The starting design is a 63-residue helical minibinder that lays its second and third helices against a largely nonpolar helical face of Translin from Octopus bimaculoides. All structures and binding effects described here are predicted by computation, and none is measured in a laboratory.

Target sequence: MAHESDLTLMFASFQKYLDSEREIREKIREAVNDLEDTAREVLTLLQSIHQVENHERVPEICEKAKGYFSKIKEQYANIASKVPDNQFYRFHDHWRFVTQRLSFLAAFLFYLQYHGLICYEDTAEMLGLRVDRKHGFHLDLEDFLMGLLQLATELVSDKSC

Starting design: MDEIEEIFEEILEFLDEEKRKKFKKQLKYLRSLLKETHDPEVREIIRKIMIYFLFVYFKEEID

A model of the two together, with the target as the first chain:
């Protein structure tokens, strides 16, 4: 049986590990909240295109929406700085859904401008994310695909002229 | 479209059980959306999305 002081050192070490883990998760959550707020602003802006008074203002609205993506790149870089090296998938759930939404918004913006479907590589470029999981903080392929599902839903449910 | 459906069935045979179930569910949803719209441009986009799903799932199996 370990000496009482040895057990105390073991508990202190475990406590320090748990405190460090909690701090990492809190930093990531805070950074993701900022990204979610930005994504909400872009969503609101692009959804305004469905209003009749905005049908002739689509190019203006698209240019304004494009202006958010430099901020989005910075916000993803900030999230990446909080994630320990080689631990992307450990924390991925924190940004999974906002990344799916941003993939949708990038695809919707591309559709409004070019009437086509954005590719994975261009989506990653717009978000400031890598395309290869082996090279760090990247655009998850499933998140991209879920974004495309949201685009399909949006395009079918669109009642506007 | 029949050719796309045949390719989808072949891809399903290469997927493990969990991926196959997920892929079938996603594909079924996209087909339901395709039936809900008559806009040729939107239908073309949805078909391209279906093809993208096929390529991504196939790529995941060979990587």
């Amino acid at each position: 049986m370990a000496h009482e002081s040895d057990l105390t050192l073991m508990f202190a070490s475990f406590q320090k590990y748990l405190d460090s883990e909690r701090e990492i998760r809190e930093k990531i959550r805070e950074a993701v909240n900022d990204l979610e707020d930005t994504a909400r602003e872009v969503l609101t802006l692009l959804q305004s295109i469905h209003q009749v008074e905005n049908h002739e203002r689509v190019p203006e609205i698209c240019e304004k929406a494009k202006g958010y993506f430099s901020k989005i790149k910075e916000q993803y870089a900030n999230i990446a700085s909080k994630v320990p090296d080689n631990q992307f998938y450990r924390f991925h759930d924190h940004w999974r859904f906002v990344t799916q939404r941003l993939s949708f918004l990038a695809a919707f913006l591309f559709y409004l401008q070019y009437h086509g479907l954005i590719c994975y590589e261009d989506t990653a470029e717009m978000l400031g994310l890598r395309v290869d999981r082996k090279h760090g903080f990247h655009l998850d392929l499933e998140d991209f695909l879920m974004g495309l599902l949201q685009l399909a839903t949006e395009l079918v449910s669109d009642k506007s002229c | 479209m029949d050719e796309i459906e045949e390719i989808f069935e072949e891809i399903l045979e290469f997927l493990d059980e969990e991926k196959r179930k997920k892929f079938k569910k996603q594909l079924k949803y996209l087909r339901s959306l395709l039936k809900e719209t008559h806009d040729p441009e939107v239908r073309e986009i949805i078909r391209k999305i279906m093809i993208y799903f096929l390529f991504v799932y196939f790529k995941e199996e060979i990587d």

The binder's Leu30, Leu33, Ile49, Phe53 and Val56 cover a strip of the target running from Leu141 to Val156. Toward one end, binder Lys22 forms a salt bridge with target Glu142; toward the other, binder Ile45 meets the target loop carrying Gly116 and Leu117. Each trial modifies the working design, the best so far, and is compared with it.

The first trial makes E44R in helix 3, where the glutamate has no steady target contact. Following this change, the predicted complex is about equally stable. Arg44 hydrogen-bonds to the backbone of target His115, but an exposed bond may gain little over one to water. The change is not kept.

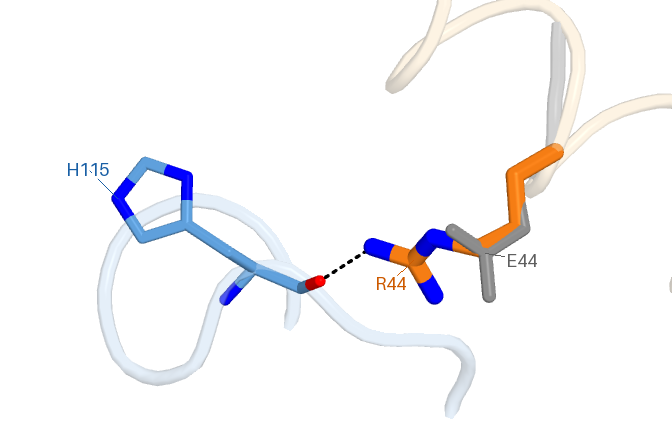
E44R beside target His115, with the old side chain gray, the new one orange and target residues blue. The close-ups each come from a single predicted structure, whose polar contacts are dashed; the text goes by what most predictions agree on, which may be fewer bonds.

E41L replaces a helix 3 glutamate that hydrogen-bonds to and rests against target Tyr111 and His115. Predicted binding remains comparable, and Glu41 stays. Leucine lies against both rings without the hydrogen bonds, suggesting that nonpolar contact can stand in for them.

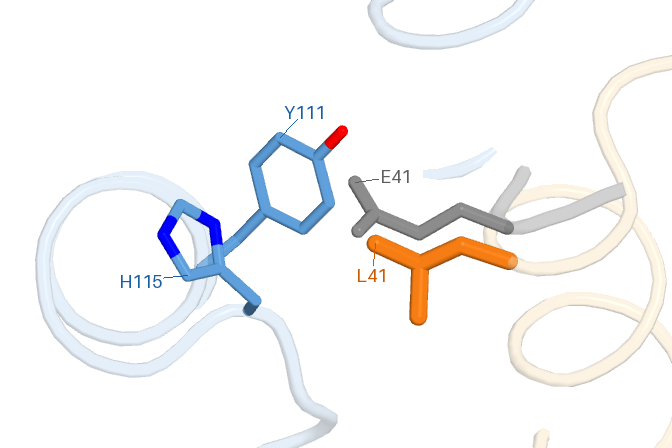
E41L with target Tyr111 and His115.

The next trial combines E36D, I46L, I49R and E60K. Binder Ile49 sits among target Leu117, Leu148 and Ala152, while the other three only graze the target. Modelled binding worsens sharply, and the set is dropped. The variant cannot be placed reliably, so its contacts are unknown. A charged arginine in a nonpolar pocket is the likeliest cause, though it is not tested alone.

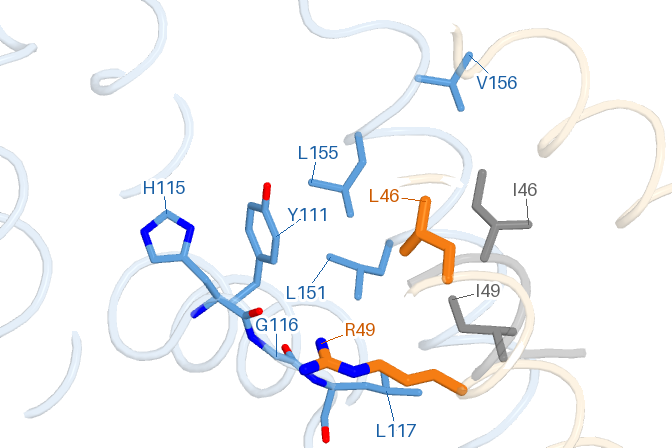
I49R and I46L laid onto the working design's pose, near target Leu117, Leu151, Leu155 and Val156.

Y57E exchanges a helix 3 tyrosine that leans on target Leu145. The model predicts essentially unaltered binding, so Tyr57 stays. Glutamate makes no steady contact, and some packing is lost elsewhere, but binder Phe23 now reaches target Glu142, Leu145 and Met146, which may compensate.

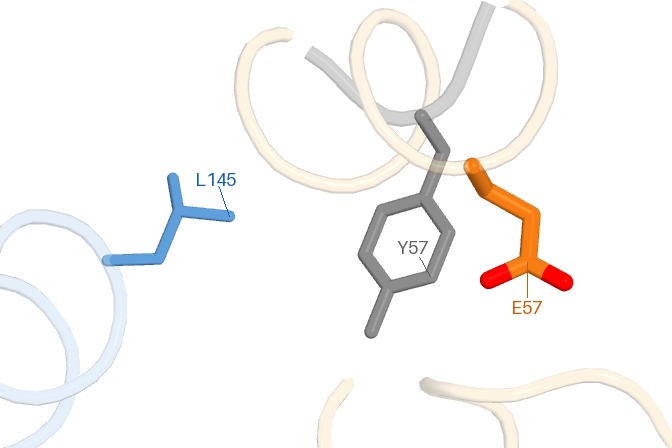
Y57E with target Leu145.

I49V shortens the isoleucine lodged among target Leu117, Leu148 and Ala152. Predicted affinity is similar to the working design's, and Ile49 stays. Valine loses the alanine but holds both leucines, apparently enough for this pocket.

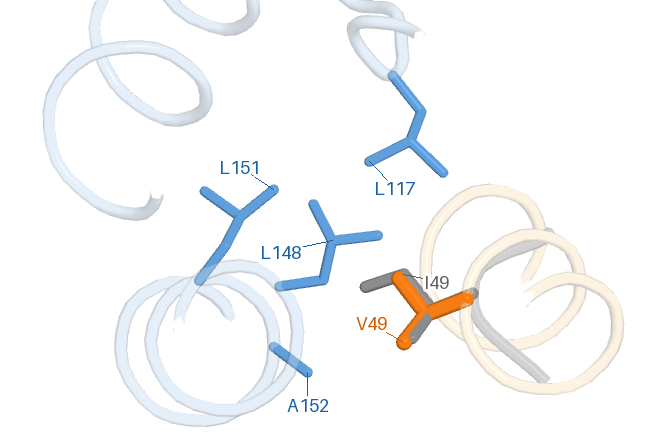
I49V with target Leu117, Leu148, Leu151 and Ala152.

E36K, T37S, I45L and Y52R come together. Binder Glu36 grazes target Val156, Thr37 rests on it, and Ile45 contacts target Tyr111, Gly116, Leu117 and Leu155. Binder Tyr52 spans target Leu117, Cys119, Phe144 and Leu148 and hydrogen-bonds to the Tyr120 backbone. The computed complex is about as stable as before, and none is kept. Ser37 loosens its contact, and Leu45 trades target Leu155 for Leu151. Arg52 retains most of the packing and bonds to the backbone of target Ile118, its long stem perhaps substituting for the ring.

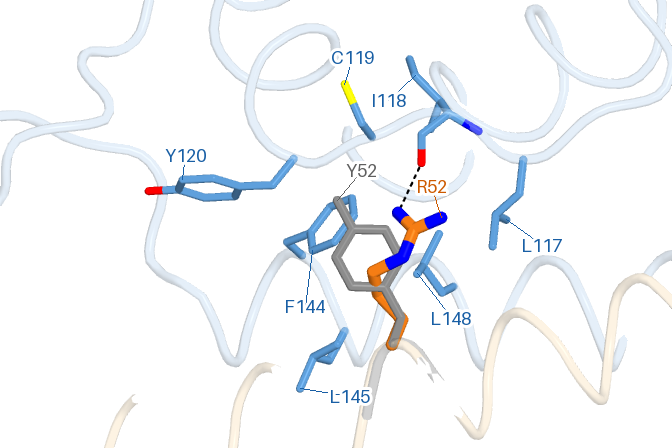
Y52R with target Leu117, Ile118, Tyr120, Phe144 and Leu148.

Another trial makes E17P, Y29K, V42I and Y52V. In the binder, Glu17 has no steady contact, Tyr29 hydrogen-bonds to target Thr153, Val42 touches target Leu155, and Tyr52 bridges the target's loop and helix. Predicted binding improves, and all four enter the working design. Lys29 lies against target Leu149, Ile42 keeps target Leu155, Val52 holds only target Leu148, and binder Leu33 gains target Thr153. Pro17, off the interface, may steady the start of helix 2, and isoleucine may fill its site better, but no single change can be credited.

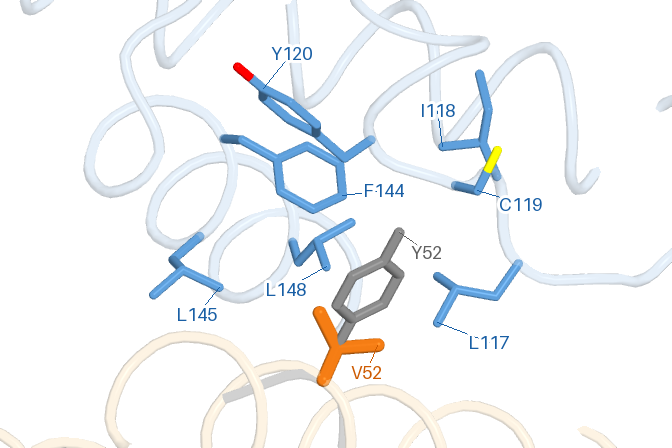
Y52V with target Leu117, Tyr120, Phe144 and Leu148.

L34Y alters a helix 2 leucine with no lasting target contact. Modelled binding holds, and Leu34 stays. Tyrosine finds no partner either, which probably explains the indifference.

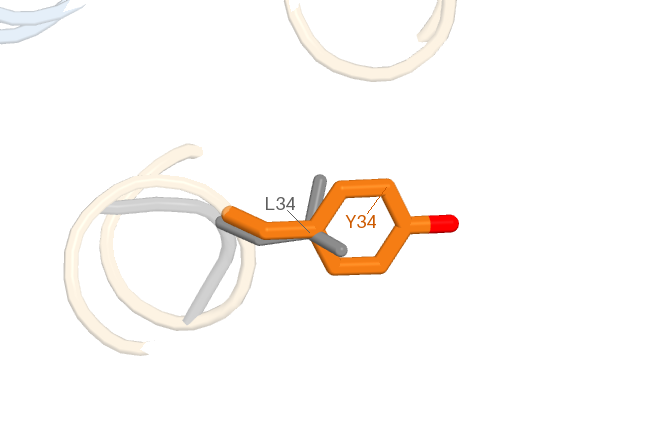
L34Y, with no target residue close enough to draw.

F23L alters another helix 2 residue without a steady target contact. The model predicts improved binding, and Leu23 joins the working design. Leucine also stays off the target, but binder Glu60 gains a salt bridge to target Arg133 and contact with target Leu141, while binder Gln26 eases off target Met146. The smaller side chain may let the helices settle differently, an indirect effect.

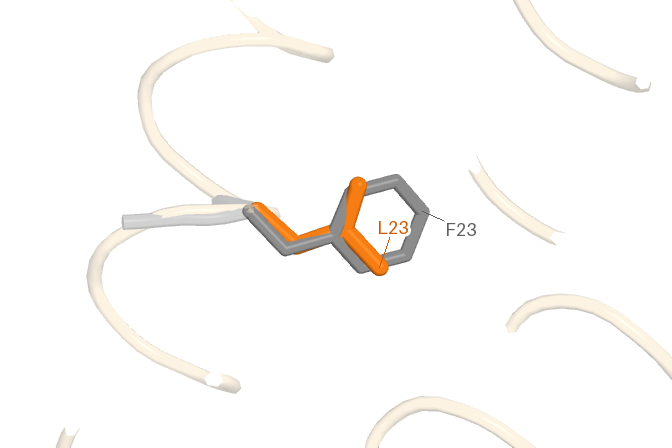
F23L, with no target residue near enough to show.

L30M, I45W, I46L and F53V are tried together. Binder Leu30 touches target Leu149, Ile45 sits between the target's loop and Leu155, Ile46 grazes target Ala152 and Val156, and Phe53 covers target Leu145 and Met146. Predicted affinity is far lower, and the set is dropped. Met30, Trp45 and Leu46 all add contacts, but Val53 scarcely reaches target Leu145, and binder Glu41 loses its packing and its bond to target Tyr111. Tryptophan may crowd Glu41 while valine leaves a gap; the trial cannot separate these effects.

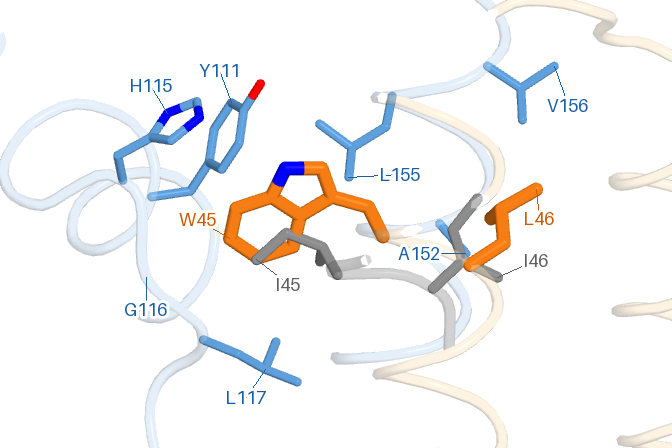
I45W and I46L with target Tyr111, His115, Leu117, Ala152 and Val156.

Next come K29R, E36D, T37I and I42M. Binder Lys29 now only brushes target Leu149 and Thr153, Glu36 and Thr37 rest on target Val156, and Ile42 meets target Leu155 and Lys159. Following these changes, the modelled complex is much less stable, and none is kept. Arg29 remains marginal and Ile37 keeps its contact, but Asp36 and Met42 merely skim the target, and binder Leu33 loses target Thr153. Looser packing at this end is a plausible cause.

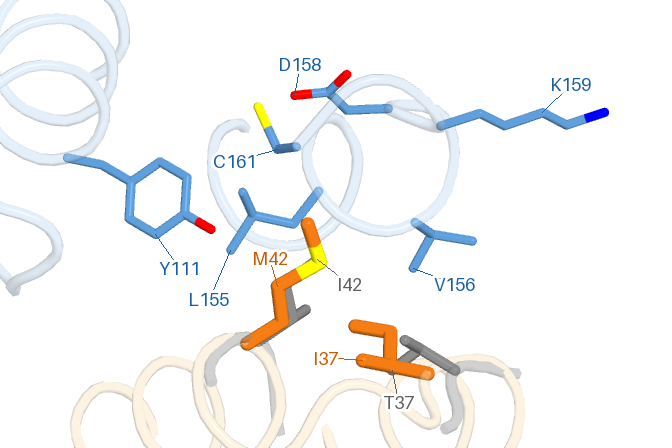
I42M and T37I with target Tyr111, Leu155, Val156, Asp158 and Lys159.

K48Q removes the charge from a helix 3 lysine that just reaches target Leu117. Computed binding remains comparable, and Lys48 stays. Glutamine is equally peripheral, so the charge seems to matter little.

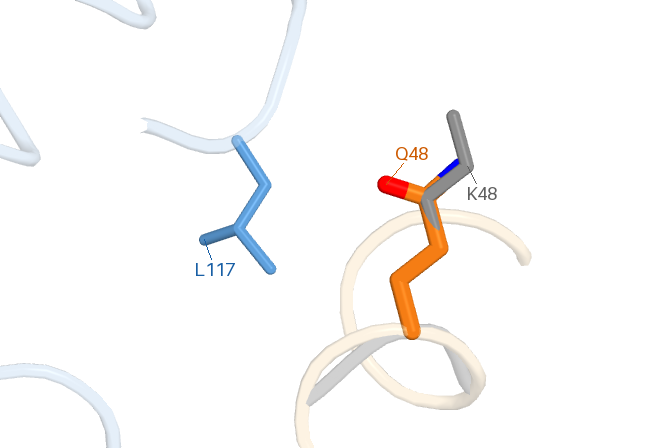
K48Q with target Leu117.

E44R returns on the current working design, where Glu44 still lacks a steady partner. Predicted binding holds, and the change is left out. The bond to the backbone of target His115 forms again, apparently worth little in either setting.

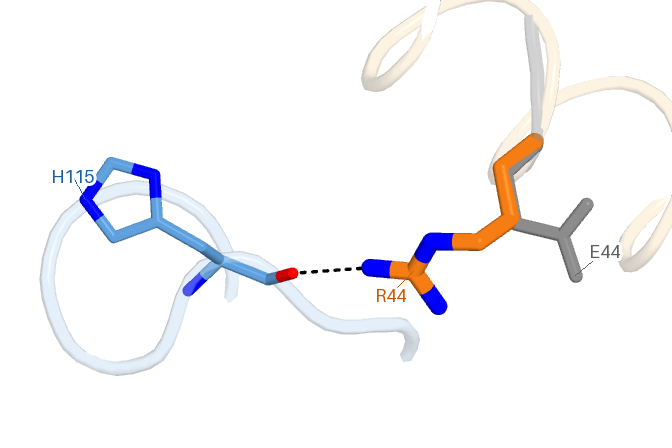
E44R with target His115.

E36Q neutralizes the helix 2 glutamate resting on target Val156. The model reports essentially unaltered binding, and Glu36 stays. Glutamine keeps the contact, which probably depends on reach more than charge.

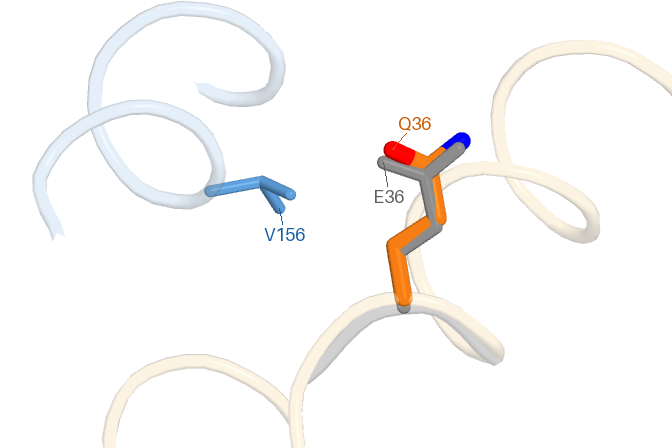
E36Q with target Val156.

Q26H replaces a helix 2 glutamine that grazes target Met146. Expected affinity is similar, and Gln26 stays. Histidine settles against the methionine, but the added contact may be too peripheral to count.

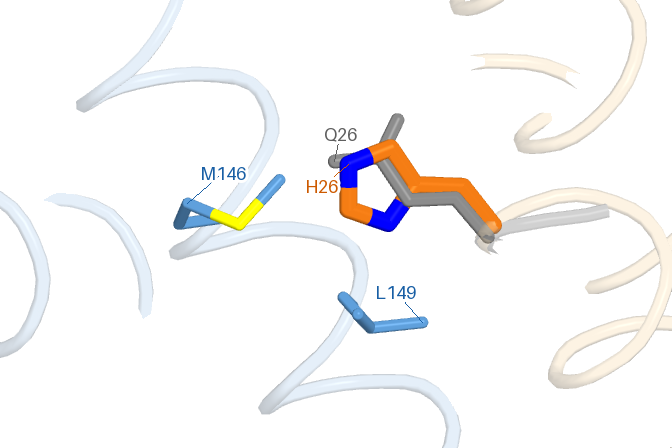
Q26H with target Met146 and Leu149.

E61A trims a glutamate at the end of helix 3 that has no steady target contact. The predicted complex is about equally stable, and Glu61 stays. Alanine also makes no contact, consistent with a position outside the interface.

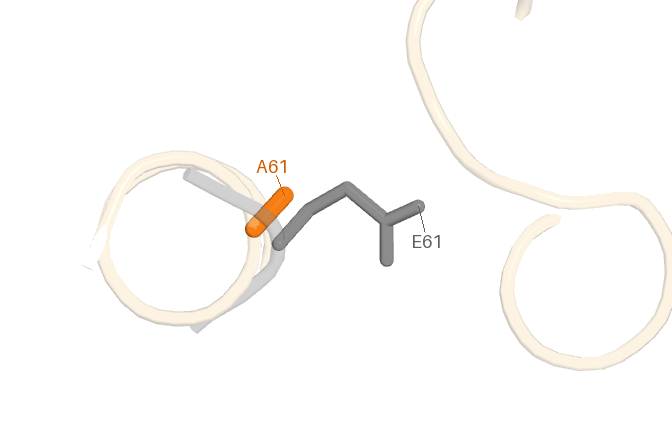
E61A, with no target residue within drawing distance.

E41D, I42H, F53I and V56M all fall in helix 3. Binder Glu41 bonds to target Tyr111 and His115, Ile42 meets target Leu155 and Lys159, Phe53 covers target Leu145 and Met146, and Val56 touches target Leu141 and Leu145. Predicted binding deteriorates, and the set is dropped. Asp41 hardly reaches its partners, although His42 hydrogen-bonds to target Tyr111 and the Cys161 backbone, Ile53 trades target Met146 for Leu149, and Met56 adds target Tyr120. These gains may not repay the shorter reach at 41 and the lost ring at 53, but the cause is not isolated.

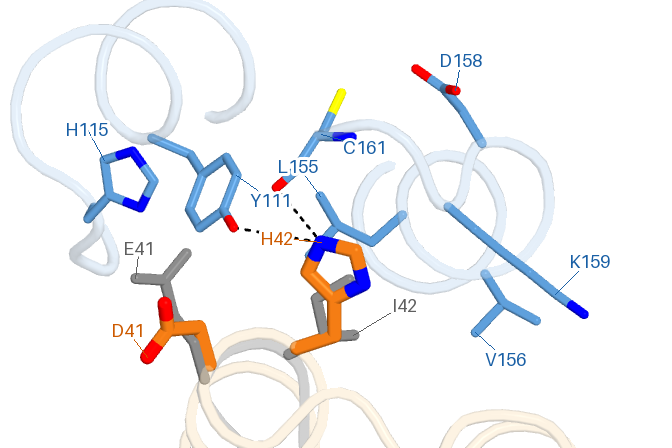
I42H and E41D with target Tyr111, His115, Leu155, Lys159 and Cys161.

I49V is tried again, with the isoleucine still against target Leu117, Leu148 and Ala152. Modelled binding holds, and Ile49 stays. Valine again gives up only the alanine, suggesting that this contact is dispensable.

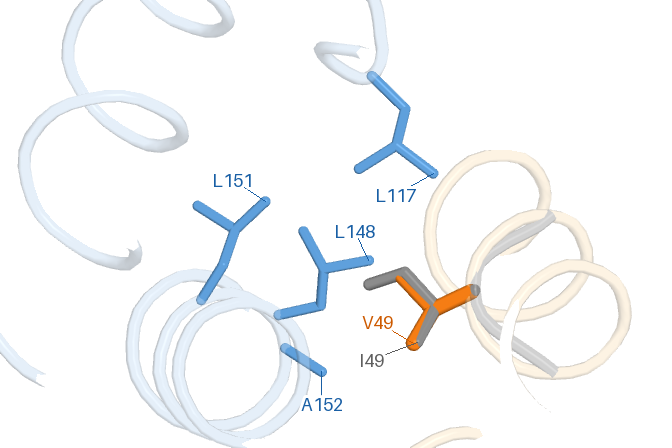
I49V among target Leu117, Leu148, Leu151 and Ala152.

The best design overall carries E17P, F23L, Y29K, V42I and Y52V. It is predicted to bind better than the start, and its interface is modelled with confidence.

Final design: MDEIEEIFEEILEFLDPEKRKKLKKQLKKLRSLLKETHDPEIREIIRKIMIVFLFVYFKEEID

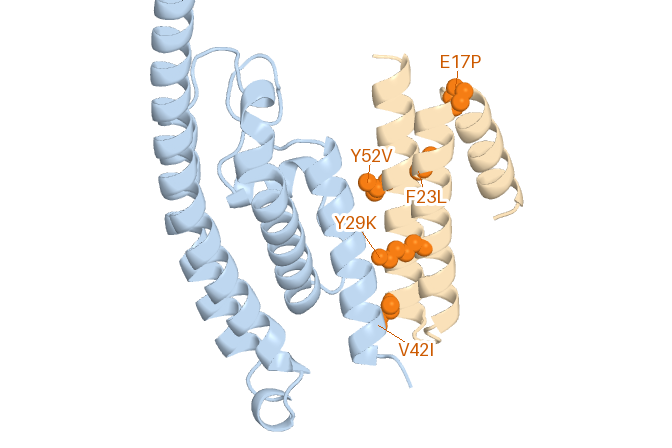
The whole final complex, with the target pale blue, the binder pale orange and side chains that differ from the start as orange spheres.

The predictions favor a binder that covers Translin's Leu141 to Val156 strip and nearby Leu117 with well-fitted nonpolar side chains. Binder Leu30, Leu33, Ile42, Ile45, Ile49, Phe53 and Val56 carry that surface. Position 49 accepts valine and, alongside other changes, 45 accepts leucine and 52 does without its ring. Position 41 appears to need enough reach to lie against target Tyr111 and His115, which glutamate and leucine both provide. At the rim, binder Lys22, Asp39 and Glu60 pair with target Glu142, Lys159 and Arg133, respectively, though none is tested alone. Off the interface, leucine is favored over phenylalanine at 23, the only gain traced to a single change.

The predictions disfavor the combinations that put arginine at 49, pair tryptophan at 45 with valine at 53, or shorten 36 or 41 to aspartate while replacing Ile42. Each warning comes from a group of changes, so it marks a risk without proving a cause. Extra edge contacts from 26 or 44 bring no clear predicted gain.